Q: What is the target, and where does the binder sit on it?

A: It is a bacterial SnoaL-like domain-containing protein, possibly just one domain of it. The site spans two neighbouring stretches of helix and loop, mixing hydrophobic and charged side chains. Everything here rests on modelled structures, so each effect on binding is a prediction, not a measurement.

Q: The target sequence is MEAVNKQLLRHVYGEISKGNVQPLLDSLADDVEWTIIGSTALSGTSRGKQEVIDKLLKPIRARLADGPIVFQPERFIAEGEYVVMQAKGRATALSGKPYNNTYCIVCRIVDGKVKEMIDYVDTELITTALGA

The starting design, an 84-residue minibinder, is SEEEDEELERRLEAILDALEKGDEERAKELIREFIVAVRRFGITPFLFVLSIMLQTDDLEFNRKMVRRMLRRVRRRRRRRRRRR

Predicted complex (target, then binder):
Amino acid sequence: MEAVNKQLLRHVYGEISKGNVQPLLDSLADDVEWTIIGSTALSGTSRGKQEVIDKLLKPIRARLADGPIVFQPERFIAEGEYVVMQAKGRATALSGKPYNNTYCIVCRIVDGKVKEMIDYVDTELITTALGA
Amino acid sequence: SEEEDEELERRLEAILDALEKGDEERAKELIREFIVAVRRFGITPFLFVLSIMLQTDDLEFNRKMVRRMLRRVRRRRRRRRRRR
């Protein structure tokens, strides 16, 4: 369970880094809750797959230059249904500024589906690089 | 290559035409075909946005993204012509 859940998250973010978002979308439970911490324009909780697309993925994509966020995982910690990934990201904002955030992503995986995800990130960078 | 960029531009123009006409089903068909072409050419910058476009009926977002991709391909083709 824990090893399988770590591999799921590793696979999902590895594919995002190659520009393939489909494994992420396929991994989401229908009733997923995905939170970005803080009080930025991108912050908040999206509930359900369509809301994740509309309120999280589309707004972030619109603020980045072409190309994926490339994630470099540094550590996975798993206990029970939870997996935590610490990672660094590399991307370029639409303005041309670097968007190289630091991620501590807490993910709850149930029966092979992501039920909860919380992005603990540098919210000041979201504001300064993405204008959010 | 120039040949790949020509194909990319042609496909993006067809997608944009379908989106401008509001033909969502045709646009999605063309996007699926474009994903196959992008993977064959090993061009990763577009895959993320194309996958999102398949998951939404937001025509304004989809048109915006196609126009951005077109500008990038057209700029790259112009640079190639100057080097020749």

How do they meet?

A: The binder's third and fourth helices and the loop between them cover the target from Lys18 to Leu25 and from Ile53 to Gly67. The starting sequence is our first working design.

Q: In the opening round, does changing the binder's threonine 44 to histidine weaken or strengthen its grip?

A: Neither, the predicted grip is essentially unchanged. Thr44, in the third helix, rests against the target's Lys18, which histidine only grazes. Elsewhere, the binder's Arg68 gains contact with the target's Leu94. Threonine stays.

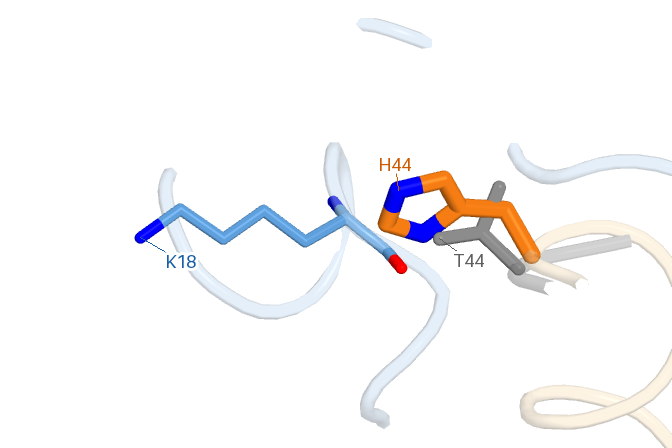
Threonine 44 to histidine beside the target's Lys18, with the old side chain gray, the new one orange and target residues blue. Each close-up shows one of several predicted models, with close polar atoms joined by dashes; a bond that most other predictions lack is treated as absent in the text.

Q: Does binding survive proline 45 to glutamine intact?

A: Yes, intact in the prediction. Pro45, also in the third helix, lies against the target's Asp66 and forms a backbone hydrogen bond with its Gly67. Glutamine merely brushes Gly67, so those contacts seem dispensable. The working design keeps proline.

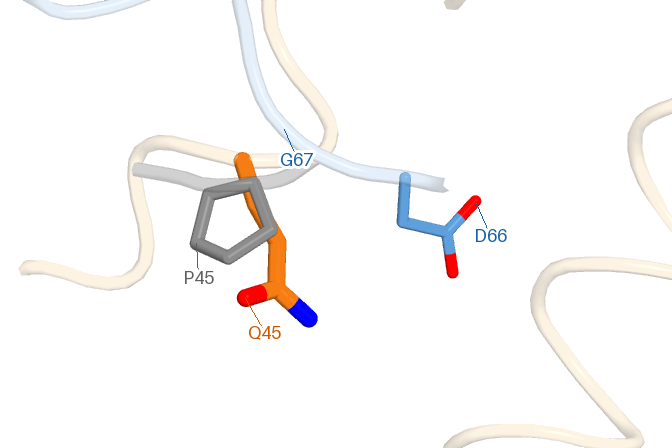
Proline 45 to glutamine, with the target's Asp66 and Gly67.

Q: Does aspartate 58 to leucine leave binding unchanged?

A: No, predicted binding goes down. The binder's Asp58, in the loop between the third and fourth helices, forms a salt bridge with the target's Lys58. Leucine has no charge to offer, and the variant finds no reliable placement on the target. Aspartate stays.

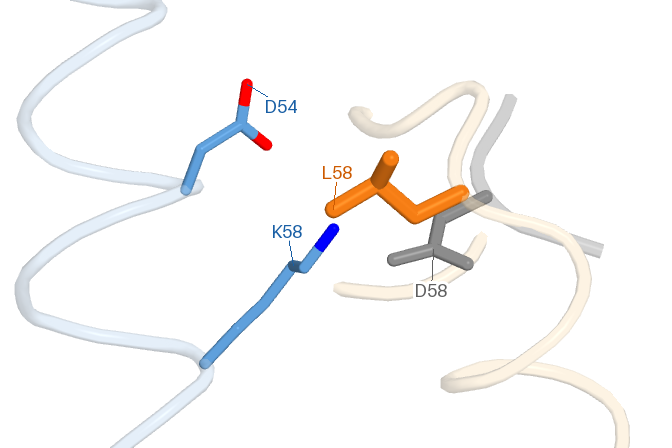
Aspartate 58 to leucine, with the target's Asp54 and Lys58.

Q: Would proline 45 to tyrosine be worth keeping?

A: Not especially; computed binding barely changes. Like glutamine, tyrosine gives up proline's contacts with the target's Asp66 and Gly67, apart from a faint touch on the latter. The ring finds no new partner and is not adopted.

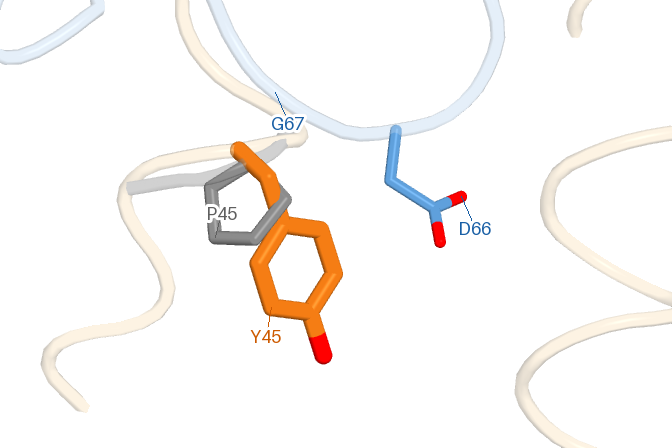
Proline 45 to tyrosine, with the target's Asp66 and Gly67.

Q: Does aspartate 58 to isoleucine reduce the binder's hold?

A: Yes, the predicted hold is reduced. Another hydrophobic side chain replaces the partner of the target's Lys58, and again the binder's position becomes uncertain. Losing the salt bridge is a likely cause. The working design stands.

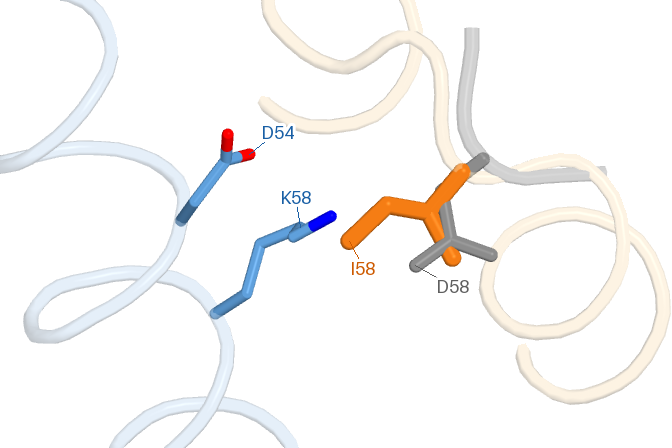
Aspartate 58 to isoleucine, laid onto the earlier design's pose, with the target's Asp54 and Lys58.

Q: Does arginine 68 to valine weaken or strengthen the grip?

A: It is predicted to weaken it. The binder's Arg68, in the fourth helix, hydrogen-bonds to the backbone of the target's Ala62 and Leu64, though it sits near the like charge of the target's Arg61. Valine removes that charge but cannot supply the bonds, and no dependable binding position emerges. Arginine remains.

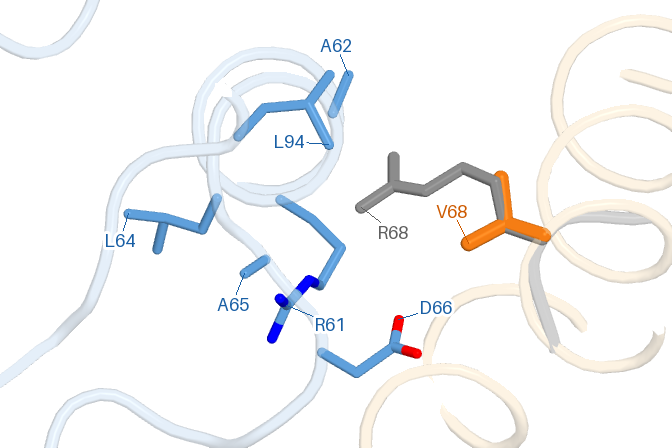
Arginine 68 to valine, laid onto the earlier design's pose, with target residues including Arg61, Ala62 and Leu64.

Q: Does binding survive aspartate 58 to asparagine intact?

A: No, it weakens in the model, and the binder's placement is again unsure. Asparagine has nearly aspartate's shape and is polar, but it is neutral. With the leucine and isoleucine results, this suggests that the target's Lys58 needs a negative charge opposite it. Aspartate is retained.

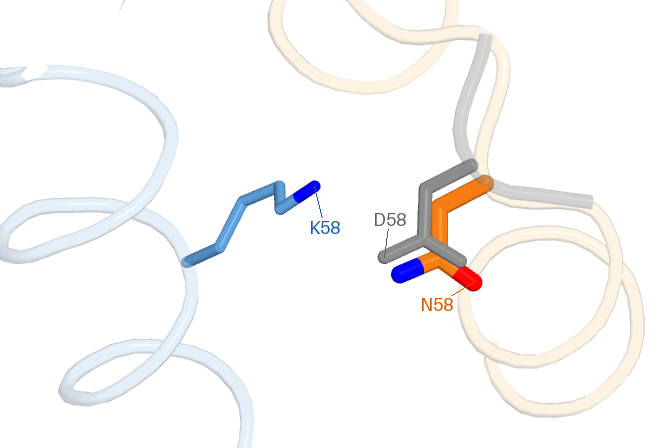
Aspartate 58 to asparagine, with the target's Lys58.

Q: Does glutamine 55 to glutamate leave binding unchanged?

A: Yes, essentially unchanged by prediction. At the end of the third helix, both side chains lie against the target's Leu25 and Ile53. Their similar shape probably matters more here than the difference in charge. Glutamine stays.

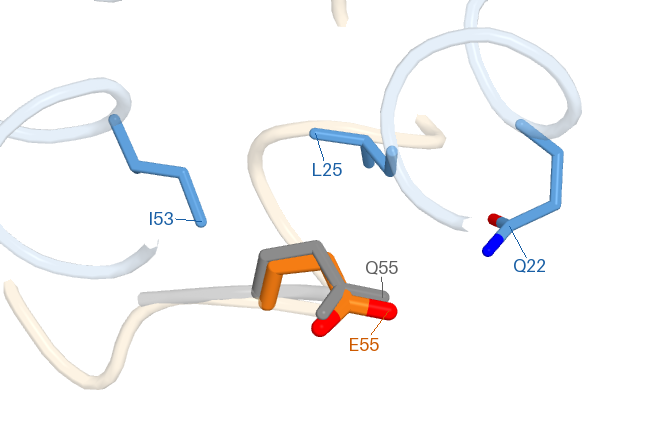
Glutamine 55 to glutamate, with the target's Gln22, Leu25 and Ile53.

Q: Would phenylalanine 48 to tryptophan be worth keeping?

A: Not especially; predicted binding hardly moves. Phe48, in the third helix, makes a backbone hydrogen bond with the target's Gly19 and nestles against its Gly19, Val21 and Arg61. Tryptophan keeps all that and also reaches the target's Ile60, Leu64, Pro68 and Ile69. The contacts do not explain why this wider coverage earns nothing. It is not carried forward.

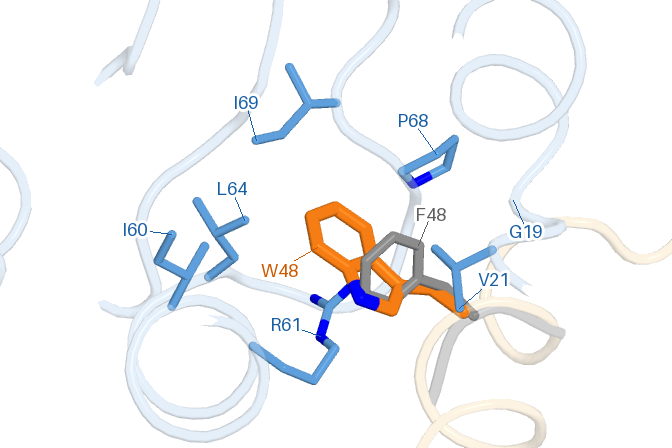
Phenylalanine 48 to tryptophan, with target residues including Gly19, Val21, Ile60, Arg61 and Leu64.

Q: Does phenylalanine 48 to glutamate reduce the hold?

A: No, the predicted hold becomes firmer. Glutamate preserves the backbone bond to the target's Gly19 and the contacts with Gly19 and Val21, and it forms a salt bridge with the target's Arg61, which the ring only leaned on. That pairing probably explains the gain.

Elsewhere, the binder's Arg68 is no longer close to that arginine's like charge and now meets the target's Leu94, while the binder's Ile52 loses touch with the target's Lys58. Glu48 enters the working design.

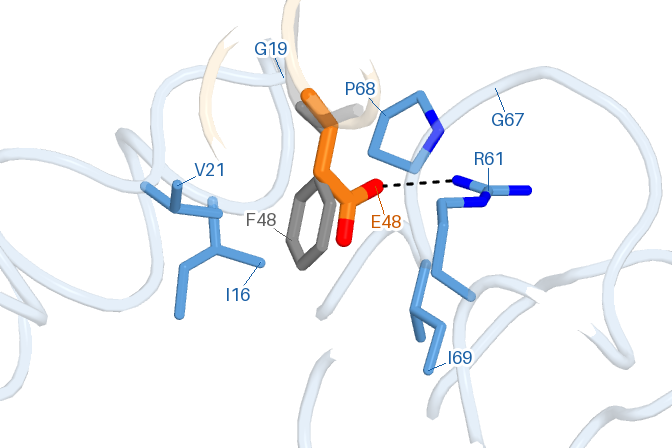
Phenylalanine 48 to glutamate, with target residues including Gly19, Val21 and Arg61.

Q: Does phenylalanine 61 to tyrosine weaken or strengthen the grip?

A: Neither, the modelled grip is about the same. The binder's Phe61, in the fourth helix, lies against the target's Lys58. Tyrosine does too, adding a hydrogen bond to that lysine's backbone. The binder's Leu47 gains contact with the target's Asn20, but its Pro45 loses the bond to the target's Gly67. Phenylalanine stays.

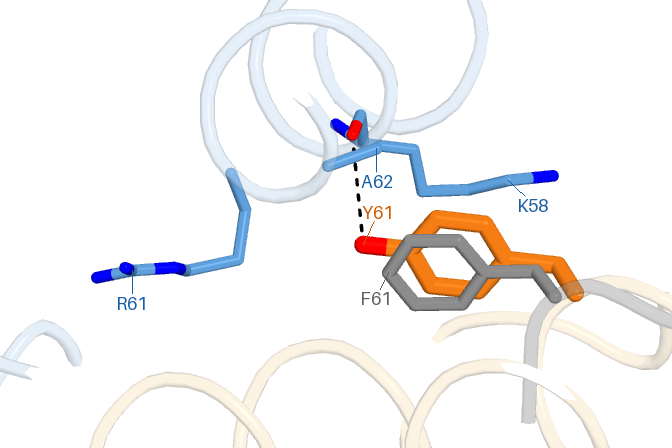
Phenylalanine 61 to tyrosine, with the target's Lys58, Arg61 and Ala62.

Q: With Glu48 in place, does binding survive arginine 68 to valine intact?

A: No, it is predicted to weaken sharply. Here the binder's Arg68 bonds to the backbone of the target's Ala62 and rests on its Leu94, whereas valine makes no lasting contact. The binder's Pro45 also lets go of the target's Asp66 and Gly67, although its Ile52 regains the target's Lys58. Valine appears to lack the reach and the hydrogen-bond donors needed, so arginine remains.

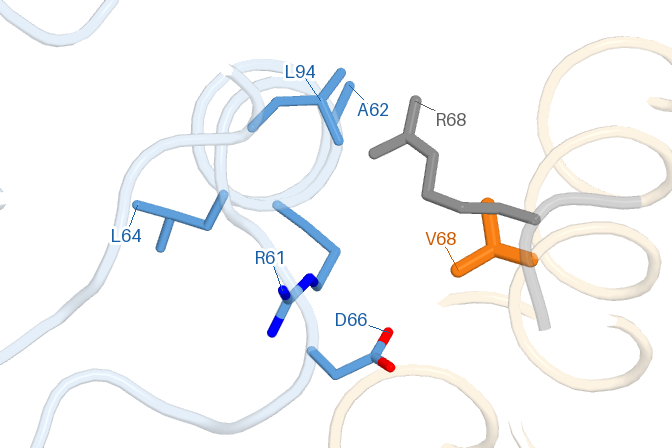
Arginine 68 to valine, with target residues including Ala62, Leu64 and Leu94.

Q: Does threonine 56 to serine leave binding unchanged?

A: No, computed binding goes down. The binder's Thr56, in the same loop as its Asp58, both hydrogen-bonds to the target's Lys58 and presses against it. Serine keeps the bond but not the close fit, probably because it lacks the methyl group. The binder's Arg68 also returns toward the target's Arg61, and its Pro45 loses the target's Asp66 and Gly67. Threonine is kept.

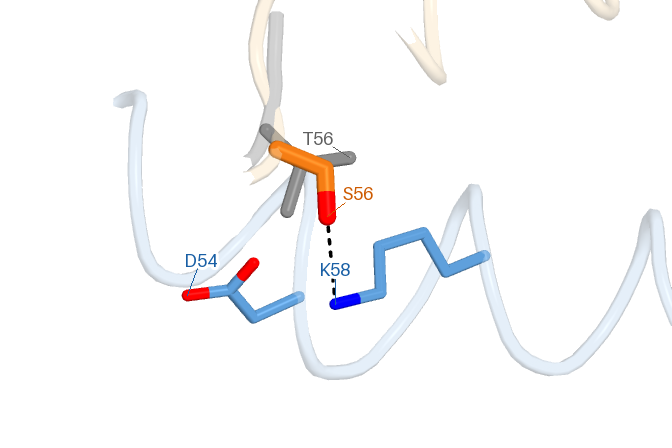
Threonine 56 to serine, with the target's Asp54 and Lys58.

Q: Would glutamate 48 to leucine be worth keeping?

A: No, predicted binding declines steeply, and the binder has no convincing placement. Leucine cannot form glutamate's salt bridge with the target's Arg61. It also lacks the flat ring of phenylalanine or tryptophan, which may be another way to accommodate that arginine. Glu48 stays.

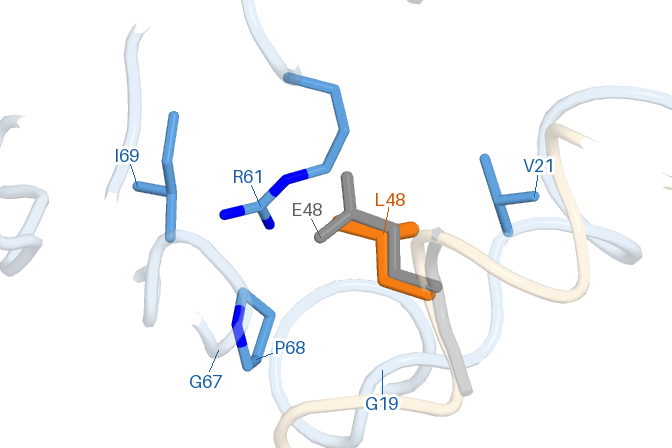
Glutamate 48 to leucine, with target residues including Gly19, Val21 and Arg61.

Q: Does phenylalanine 61 to leucine reduce the hold?

A: Yes, the predicted hold is greatly reduced, and the model cannot place the binder with confidence. Leucine is hydrophobic but lacks the broad ring that lay against the target's Lys58. Since tyrosine is tolerated, the ring seems to matter. The substitution is dropped.

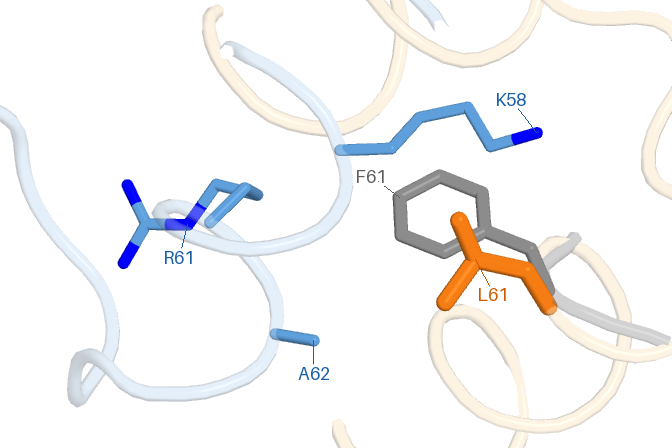
Phenylalanine 61 to leucine, laid onto the earlier design's pose, with the target's Lys58, Arg61 and Ala62.

Q: Does phenylalanine 61 to aspartate weaken or strengthen the grip?

A: It weakens it greatly in the prediction, again leaving no trustworthy arrangement. Aspartate could in principle pair with the target's Lys58, but it evidently cannot stand in for a ring at this position. The working design keeps Phe61.

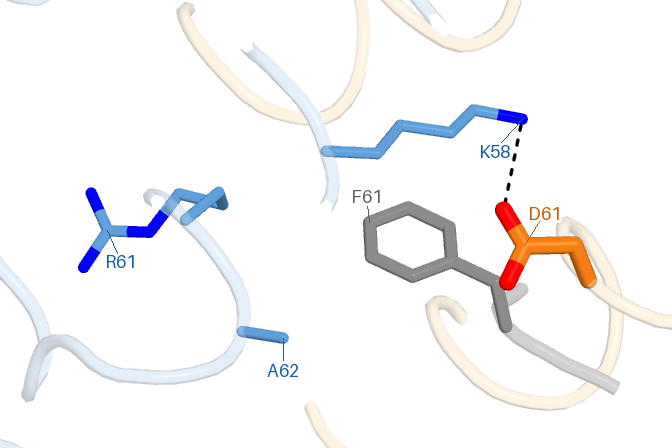
Phenylalanine 61 to aspartate, with the target's Lys58, Arg61 and Ala62.

Q: Does binding survive serine 51 to isoleucine intact?

A: Yes, and it is predicted to improve greatly. Ser51, in the third helix, scarcely reaches the target's Val21, while isoleucine sits firmly against it. A larger hydrophobic side chain plausibly fills the gap and shields the valine from water.

Nearby, the binder's Thr44 and Leu47 gain contact with the target's Lys18 and Asn20 respectively, although its Pro45 loses the backbone bond to the target's Gly67. Ile51 joins Glu48 in the working design.

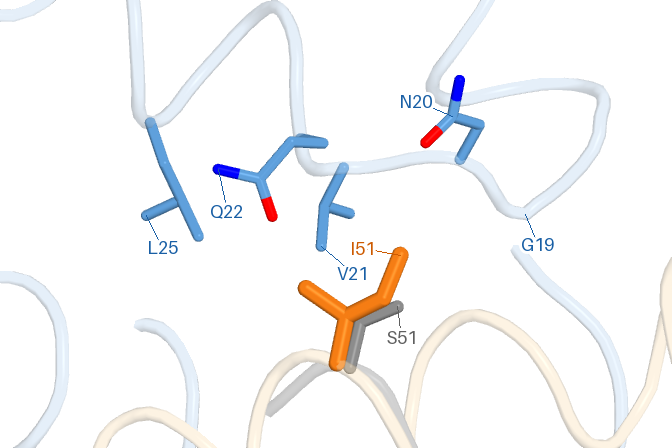
Serine 51 to isoleucine, with target residues including Asn20, Val21 and Leu25.

Q: Does arginine 39 to lysine leave binding unchanged?

A: Yes, the prediction is about the same. In the working design, Arg39 reaches from the second helix to hydrogen-bond with the target's Asn20. Lysine makes no consistent contact, and the binder's Thr44 slips off the target's Lys18. Both contacts seem peripheral. Arginine stays.

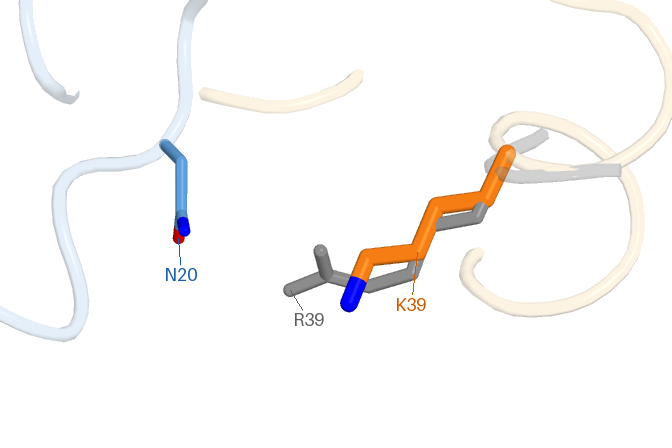
Arginine 39 to lysine, with the target's Asn20.

Q: With Ile51 in place, would threonine 56 to serine be worth keeping?

A: No, modelled binding declines. Threonine bonds to the target's Lys58 and fits against it, but serine now hardly touches it. The binder's Ile52 picks up that lysine, while its Gln55 loses the target's Leu25. Both serine results suggest that threonine's methyl group helps seat this loop, and threonine stays.

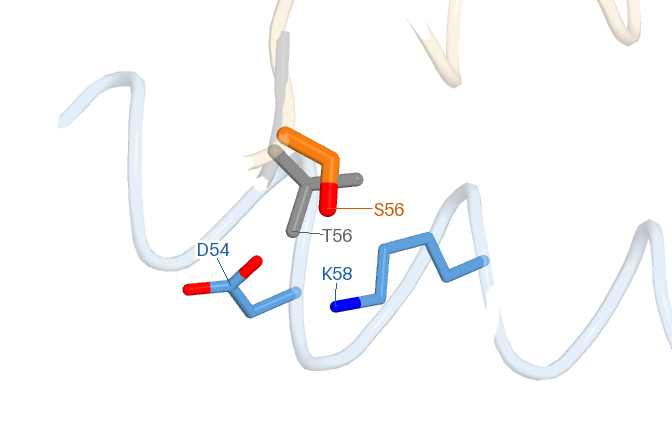
Threonine 56 to serine in the design carrying Ile51, with the target's Asp54 and Lys58.

Q: Which design comes out best overall?

A: The one carrying phenylalanine 48 to glutamate and serine 51 to isoleucine. It is predicted to bind far better than the starting design, with a confidently modelled interface.

Its sequence is SEEEDEELERRLEAILDALEKGDEERAKELIREFIVAVRRFGITPFLEVLIIMLQTDDLEFNRKMVRRMLRRVRRRRRRRRRRR

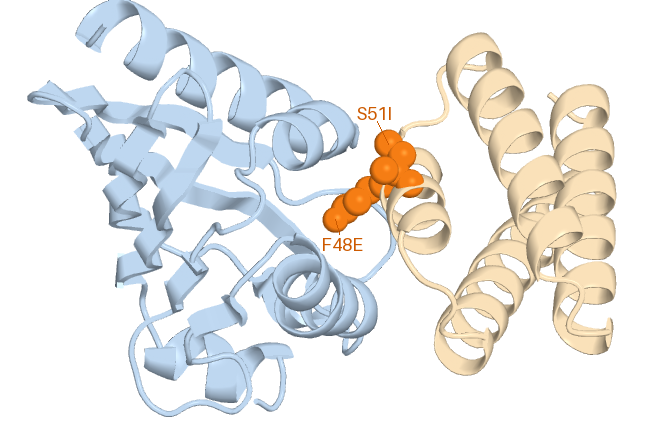
The whole final complex, with the target pale blue, the binder pale orange and the side chains that differ from the start as orange spheres.

Q: What does this target want from a binder?

A: The predictions favor a negative charge at binder position 48, paired with the target's Arg61, and a substantial hydrophobic side chain at 51, against its Val21. Around the target's Lys58, they favor threonine at binder position 56, aspartate at 58 and an aromatic ring at 61. At 68 they favor arginine, whose length lets it bond to the target's backbone at Ala62 and Leu64 and rest on Leu94.

Binder positions 39, 44, 45 and 55 tolerate the substitutions tried, without predicted gain. The predictions argue against removing the charge at 58, shortening the side chain at 56 or 68, giving up the ring at 61, or putting leucine at 48. Extra contact alone is not enough: tryptophan at 48 covers more of the target, yet it is the smaller, charge-matched glutamate that is expected to bind better.